Nanobody designs against RB1-inducible coiled-coil protein 1

The binder covered a patch of short helices and neighbouring loops on RB1-inducible coiled-coil protein 1 from Protostomia, where methionines lay near arginines. All structures and outcomes here came from computer models, and none was measured.

Target sequence: MLYVFLVDTGTMLTFDMNLAMESVSKLQTVISRACHISEDKQVLLISGGESLDPHARVGRYSAGTDTNPIYLFSKTTIEAATPPSPSVHHGSGKDLLTGQ

Starting nanobody: QVQLVESGGGLVQAGGSLRLSCAASGSNFRINVVGWYRQAPGKQRDFLAVIGRDGGAGYADSVKGRFTISRDNAKNTAYLQMNSLKVEDTAVYYCAASIEDDPDALYWGQGTQVTVSS

The two are predicted to dock like this:
């Protein structure tokens, strides 16, 4: 299983391991369907704070295990905590089913 | 130019083992993420296993515990050790890889036939 920890709710999400061969933008589309955070509101990090590049393969990052998951934050939660700051976001797919 | 070459396929009896290799050749490049897939006649291609550059591996549930992916970065090669083979494992096996210089591209090997007889 590919493990993604949704920090906002303390929830460990699991996905098919085949996503490790896909782009980060594809992972964002699958996440959007699973937990209803649109791709443009997702922040994906690994331990040490590195952001996942939407064009890279998910498996490039040494993360996604149950003990070292990919970390997911919602920009909506971050923006509510720091409202005056403009958001910077990497673009991705838009459609729920094919947001791909 | 990246070329991936699978080897190690063949005929094996049920319960047997095979080790597949995926060697990347070409100029100065390093394989990054490597995956193994298989396709039986008339079926969709199935994901089997993935290994990242640092050796972190993941498996499809259908092969977990029987198949092991590994890599030798000095040889720019990945391996799939297949144990406890079953007739339903009969397929063409493919490796796929990205490279560090072009992480967006995914390169595919030609495939190697694995046939498991009862």
């Amino acid at each position: 299983m590919l493990y993604v920890f949704l920090v906002d709710t303390g929830t460990m999400l699991t996905f098919d391991m085949n996503l490790a061969m896909e782009s980060v933008s594809k992972l964002q589309t699958v996440i959007s369907r699973a937990c209803h955070i649109s791709e443009d509101k997702q922040v994906l990090l690994i331990s040490g704070g590195e952001s996942l590049d939407p064009h890279a393969r998910v498996g490039r990052y040494s993360a996604g295990t149950d003990t070292n998951p990919i970390y997911l934050f919602s920009k909506t939660t971050i923006e509510a905590a720091t409202p005056p700051s403009p958001s910077v976001h990497h673009g991705s797919g838009k459609d729920l089913l094919t947001g791909q | 130019q990246v070329q991936l070459v699978e080897s190690g396929g063949g005929l094996v009896q049920a319960g047997g083992s095979l080790r597949l290799s995926c060697a990347a050749s070409g100029s100065n490049f390093r394989i990054n993420v490597v995956g193994w897939y298989r396709q039986a006649p008339g079926k969709q291609r199935d994901f089997l296993a993935v290994i990242g550059r640092d050796g972190g591996a993941g498996y499809a549930d259908s092969v977990k515990g029987r198949f092991t992916i590994s890599r030798d970065n000095a040889k720019n090669t990945a391996y799939l050790q297949m144990n406890s083979l079953k007739v339903e494992d009969t397929a063409v096996y493919y490796c796929a890889a990205s490279i560090e210089d072009d992480p967006d591209a995914l390169y595919w090997g030609q495939g190697t036939q694995v046939t498991v007889s009862s």

Numbering runs sequentially along each chain, without an antibody scheme. Initially, the binder's Val33, Tyr37, Phe47 and Val50 gathered around target Met21. Swaps always refer to the binder, and each design was built from and compared with the reference, the best design so far.

Together, p.Asn32Asp, p.Val33Ser and p.Val34Gln pushed predicted binding downward. In CDR1, Asn32 had rested against target Arg60, Val33 against Met21, Gly59 and Arg60, and Val34 lightly against Met21. No reliable pose emerged. Trading valines for polar residues may have weakened the nonpolar cover over Met21.

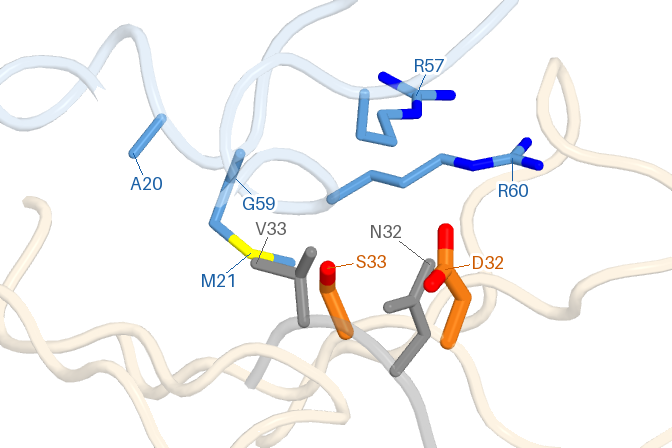
Swaps p.Val33Ser and p.Asn32Asp near target Met21, Gly59 and Arg60, with old side chains gray, new ones orange and target residues blue. The close-ups each come from a single predicted structure, whose polar contacts are dashed; only those that persist from model to model count as bonds in the text.

With p.Gly52Arg and p.Ser98Arg, the binder was expected to bind far less avidly. Gly52 in CDR2 had grazed target Gly59, and Ser98 in CDR3 had grazed Arg57. The pose became uncertain, possibly because two positive charges were added opposite the target's arginines.

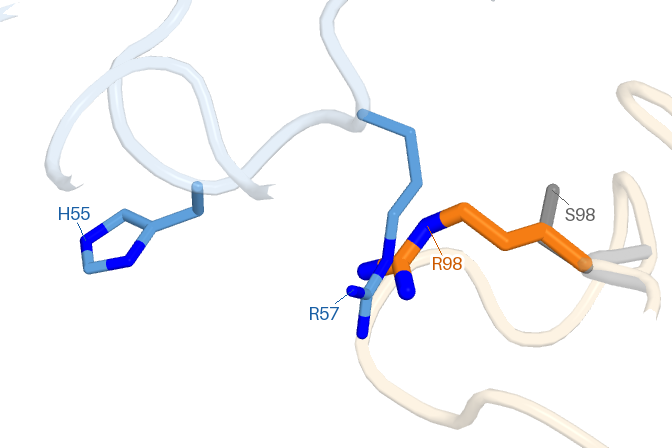
Swap p.Ser98Arg, laid onto the earlier pose, near target His55 and Arg57.

Benchmarked against the reference, the design with p.Val34Ile, p.Tyr59Ile and p.Ala96Phe ranked far lower for predicted binding. Val34 and Ala96 had only brushed target Met21, and Tyr59 had brushed Met17. Such faint contacts did not explain why the model could no longer place the binder reliably.

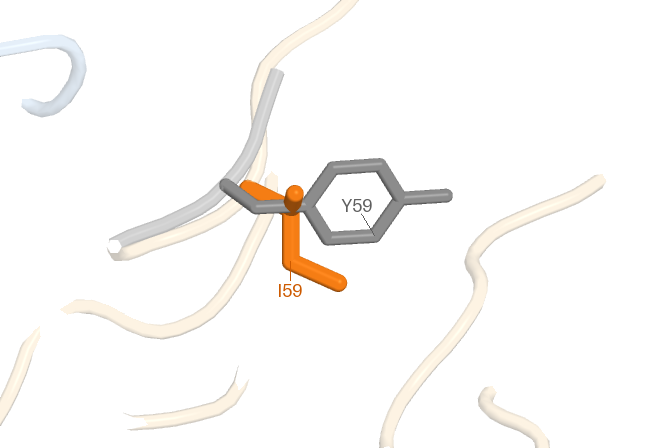
Swap p.Tyr59Ile, laid onto the earlier pose, with no target residue close enough to draw.

Versus the reference, p.Pro103Asp with p.Ala105Gly was predicted to bind about equally well. Both CDR3 positions had lightly touched target Arg57, as Gly105 still did. Asp103 formed a salt bridge with Arg60 but approached the target's like-charged Asp53. Binder Leu106 settled against Met21, while Asp104 lost its His55 contact and backbone hydrogen bond to Arg57. Gains and losses apparently cancelled, and the reference stayed.

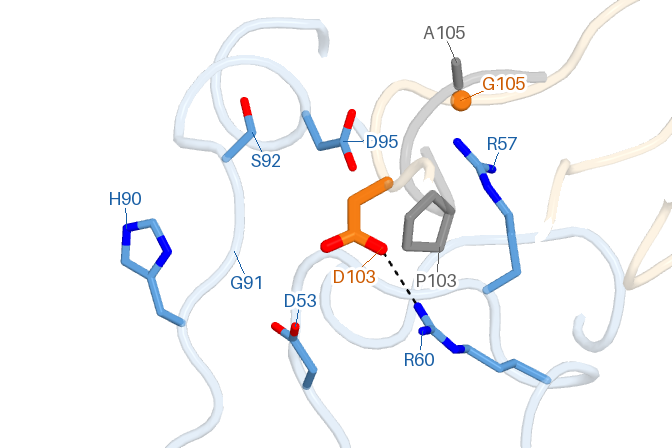
Swaps p.Pro103Asp and p.Ala105Gly near target Asp53, Arg57 and Arg60, with the old binder laid onto the new pose.

For p.Asp54Ser with p.Leu106Tyr, the computed verdict was far worse. Asp54 in CDR2 had hydrogen-bonded to target Ser62, and Leu106 in CDR3 had skimmed Met21 and Arg57. No dependable pose remained; serine may have been too short, or tyrosine too bulky.

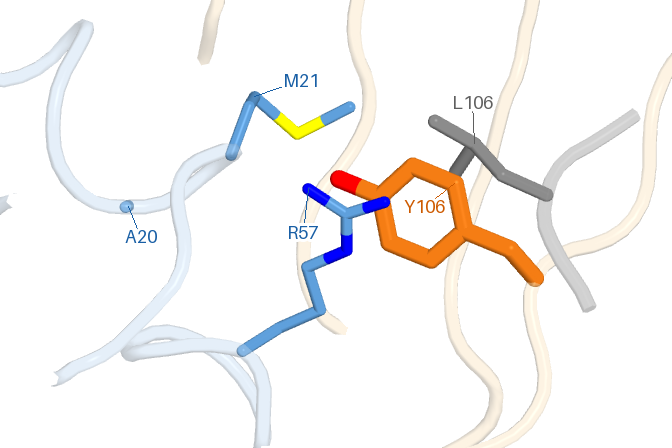
Swap p.Leu106Tyr near target Ala20, Met21 and Arg57.

Swapping in p.Gly58Arg and p.Asp104Tyr sent predicted binding sharply downward. Gly58 in CDR2 had just reached target Met17, while Asp104 had contacted His55 and Arg57. The binder's placement became unclear, perhaps because arginine needed room that glycine had not.

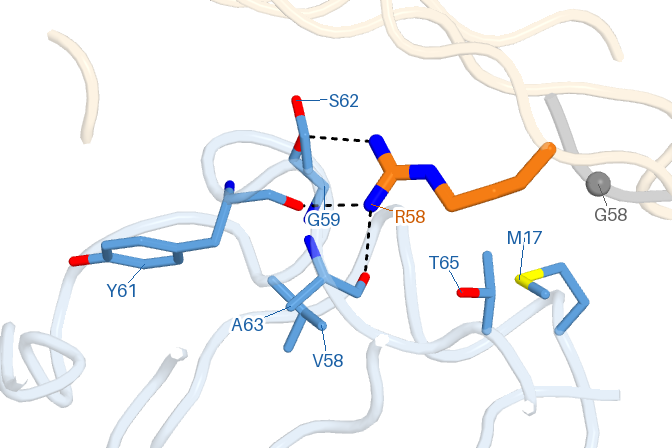
Swap p.Gly58Arg near target Met17, Ser62 and Thr65.

With p.Gly35Met, p.Tyr59Lys and p.Asp104Asn, modelled binding was much weaker. Gly35 and Tyr59 had lain at the fringes of target Met21 and Met17, respectively, and Asp104 beside His55. The model gave no trustworthy arrangement. Added bulk near Met21 or the shift toward positive charge could have been responsible.

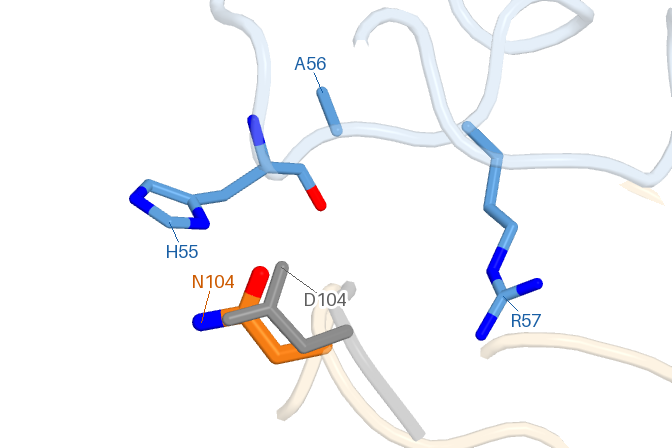
Swap p.Asp104Asn, laid onto the earlier pose, near target His55, Ala56 and Arg57.

Against the reference, the design with p.Val33Gly, p.Asp104Arg and p.Leu106Arg ranked far lower for predicted binding. It removed the valine covering target Met21 and put arginines at two positions that had touched Arg57. Lost packing and charge repulsion were both plausible reasons that no clear pose formed.

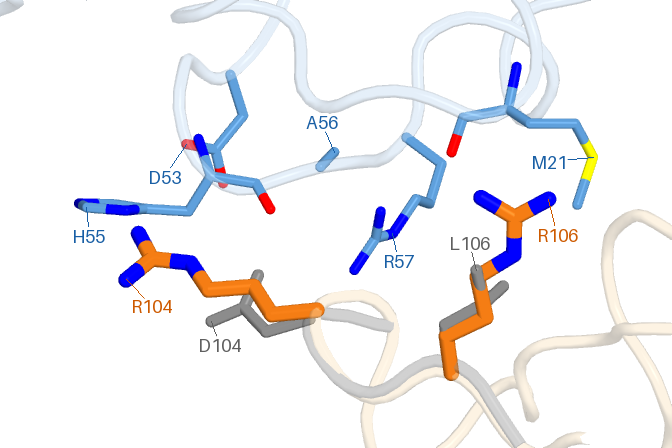
Swaps p.Leu106Arg and p.Asp104Arg, laid onto the earlier pose, near target Met21, His55 and Arg57.

The combination of p.Ala96Tyr, p.Pro103Glu and p.Asp104Trp was predicted to bind far worse. These CDR3 residues had bordered target Met21, Arg57 and His55. The complex was left unresolved, and two new aromatic rings may have overcrowded the site.

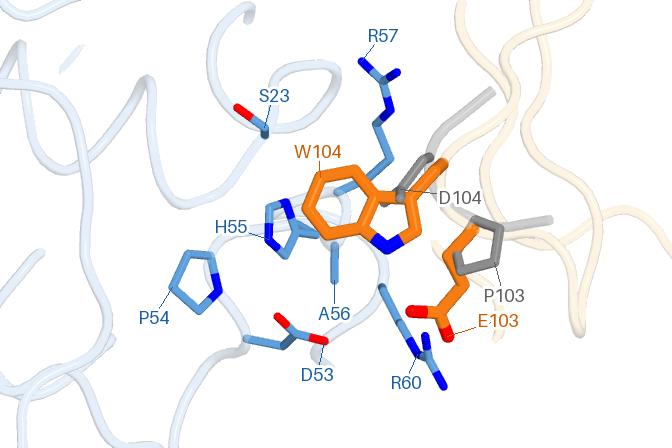
Swaps p.Asp104Trp and p.Pro103Glu, laid onto the earlier pose, near target His55, Arg57 and Arg60.

For p.Ala96Tyr, p.Asp104Leu and p.Ala105Asp, the prediction came out far worse. Ala96 had grazed target Met21, Asp104 had met His55 and Arg57, and Ala105 had grazed Arg57. Again no firm pose emerged. Each design with an aromatic at 96 had fared badly, though always alongside other swaps.

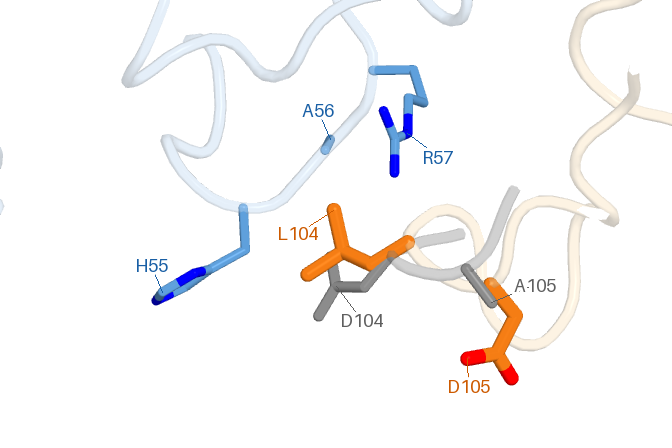
Swaps p.Asp104Leu and p.Ala105Asp, laid onto the earlier pose, near target His55, Ala56 and Arg57.

Together, p.Asp54Asn and p.Ser98Asp pushed predicted binding strongly upward. Asn54 kept the hydrogen bond to target Ser62. Where Ser98 had hardly reached Arg57, Asp98 lay against it and formed a salt bridge. That charge pairing was the likelier source of the gain, although it was not tested alone. Binder Asn32 lost its Arg60 contact, and Asp104 its His55 and Arg57 contacts. This design became the reference.

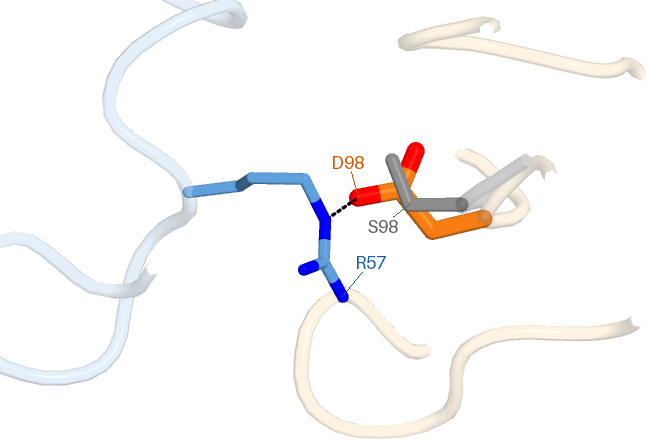
Swap p.Ser98Asp beside target Arg57.

With p.Gly52Tyr, p.Gly56Asn and p.Ala105Val, the binder was expected to bind more avidly. Gly52 had only skimmed target Gly59, whereas Tyr52 spread across Ala20, Gly59 and Ser62 and hydrogen-bonded to the Ala63 backbone. Its ring seemed suited to these small residues. Asn56 gained a faint touch on Thr65, and Val105 made no lasting contact.

CDR3 also rearranged: Asp98 moved its salt bridge from target Arg57 to Arg60, and Ile99 and Glu100 gained backbone hydrogen bonds to Arg60. The binder's Val33 left Arg60, and Pro103 lost a backbone bond to Arg57. All three swaps joined the reference.

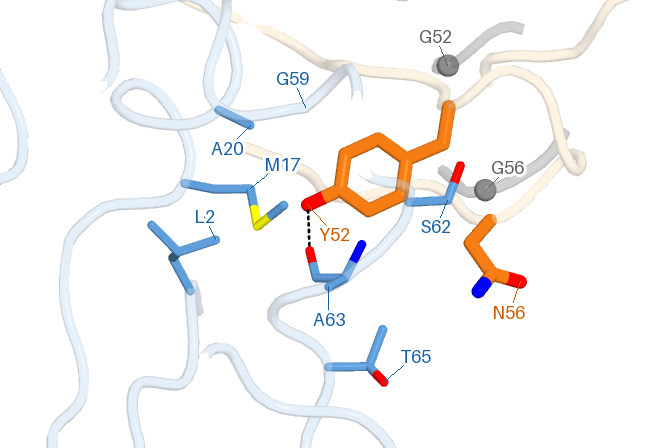
Swaps p.Gly52Tyr and p.Gly56Asn near target Ala20, Gly59, Ser62, Ala63 and Thr65.

Benchmarked against this new reference, p.Val33Pro with p.Asn54Lys ranked lower for predicted binding. Pro33 kept valine's contacts with target Met21, Arg57 and Gly59, and Lys54 pressed closer to Ser62. However, binder Ile99 lost its bond to Arg60, which may have outweighed the relief of Asp104 leaving the like-charged target Asp53.

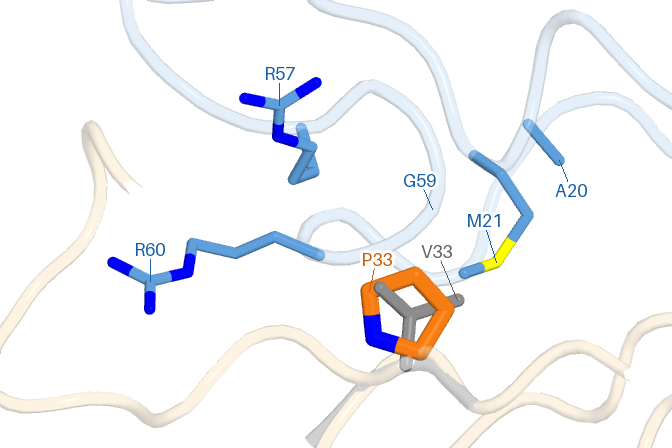
Swap p.Val33Pro near target Met21, Arg57 and Gly59.

Versus the reference, p.Asn32Asp with p.Tyr52Phe was modelled to bind about as well. Asp32 turned a slight touch on target Arg60 into a salt bridge. Phe52 kept the ring contacts but lost the Ala63 hydrogen bond. Binder Val33 regained Arg60 and Asp104 left Asp53, but binder Arg53 drew near the like-charged Arg60. The tyrosine hydroxyl seemed dispensable, unless the gains masked its loss. Neither swap was kept.

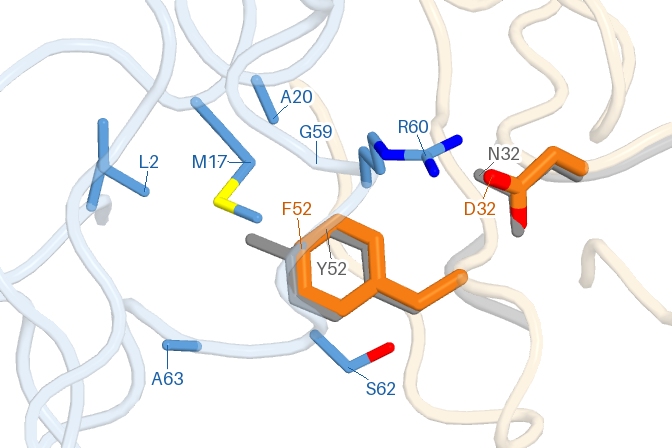
Swaps p.Tyr52Phe and p.Asn32Asp near target Ala20, Gly59, Arg60 and Ala63.

For p.Gly58Val with p.Asp98Gly, the computed result was far worse. Gly58 had brushed target Met17, and Asp98 had engaged both Arg57 and Arg60. No convincing pose survived. Removing the salt bridge was a likely cause, though valine may also have crowded position 58.

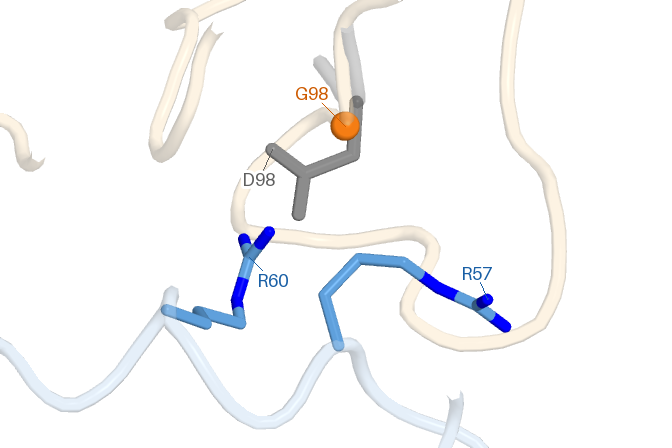
Swap p.Asp98Gly, laid onto the earlier pose, near target Arg57 and Arg60.

Introducing p.Val50Phe and p.Asp104Asn drove predicted binding steeply downward. Val50 in CDR2 had sat against target Ala20 and Met21; Phe50 met Met17 and Ala20 instead. Asn104 traded the His55 contact and the nearby charge of Asp53 for a backbone bond to Arg57. Binder Tyr52 gained packing against Ala63, but Tyr37 lost Met21, Val33 lost Arg57, and the Asp98 salt bridge broke. The larger ring may have pried the interface apart.

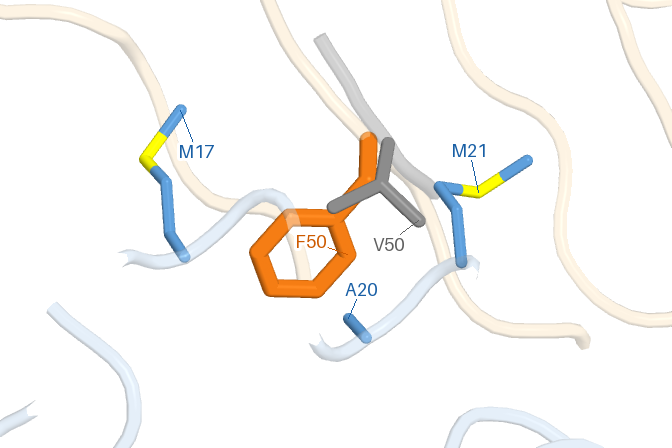
Swap p.Val50Phe near target Met17, Ala20 and Met21.

With p.Asn32Glu and p.Val50Leu, the binder was expected to bind much less avidly. Glu32 leaned more fully on target Arg60 without forming a salt bridge, and Leu50 added Met17 to valine's contacts. Yet binder Val33 lost Arg57, and both Asp98 and Ile99 lost their bonds to Arg60. Even modest extra bulk at 50 may have displaced the loops, though Glu32 could have contributed.

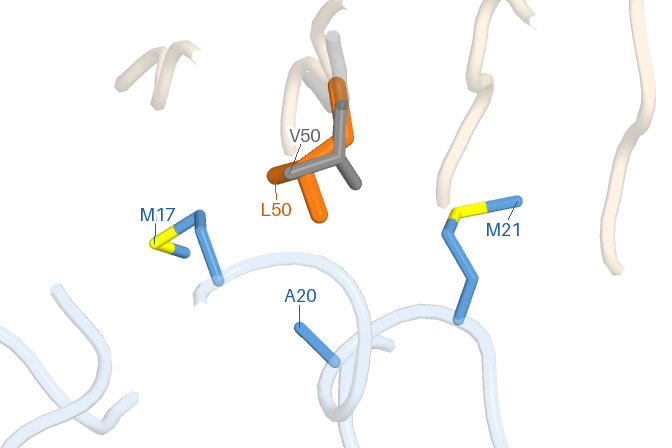
Swap p.Val50Leu near target Met17, Ala20 and Met21.

The best design overall carried p.Gly52Tyr, p.Asp54Asn, p.Gly56Asn, p.Ser98Asp and p.Ala105Val. It was predicted to bind far better than the start, with a confidently modelled interface.

Final nanobody: QVQLVESGGGLVQAGGSLRLSCAASGSNFRINVVGWYRQAPGKQRDFLAVIYRNGNAGYADSVKGRFTISRDNAKNTAYLQMNSLKVEDTAVYYCAADIEDDPDVLYWGQGTQVTVSS

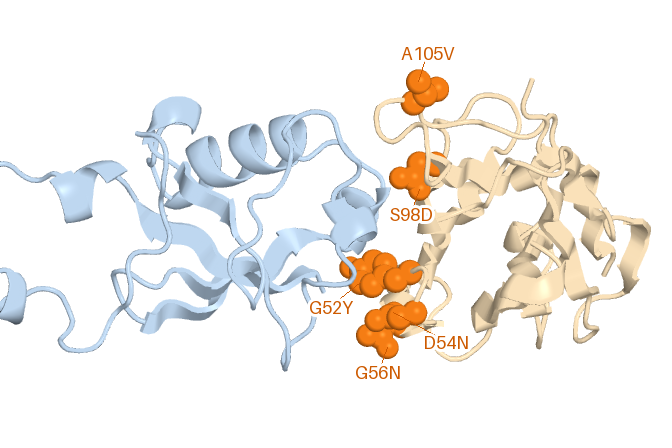
The whole final complex, with the target pale blue, the binder pale orange and side chains that differ from the start as orange spheres.

Overall, the predictions favored a nonpolar cover over target Met17, Ala20 and Met21, supplied by binder Val33, Tyr37, Phe47 and a compact Val50. They favored an aromatic ring at 52 across Ala20, Gly59 and Ser62. They also favored aspartate at 98 facing Arg57 and Arg60, supported by backbone bonds from Ile99 and Glu100 and packing from Pro103 and Leu106.

Designs fared poorly with added arginines, larger residues at 50, 58 or 96, or replacements for Val33 or Asp104, even though Asp104 ended up near the target's like-charged Asp53. Because swaps always came in groups, these preferences remained inferences about individual positions.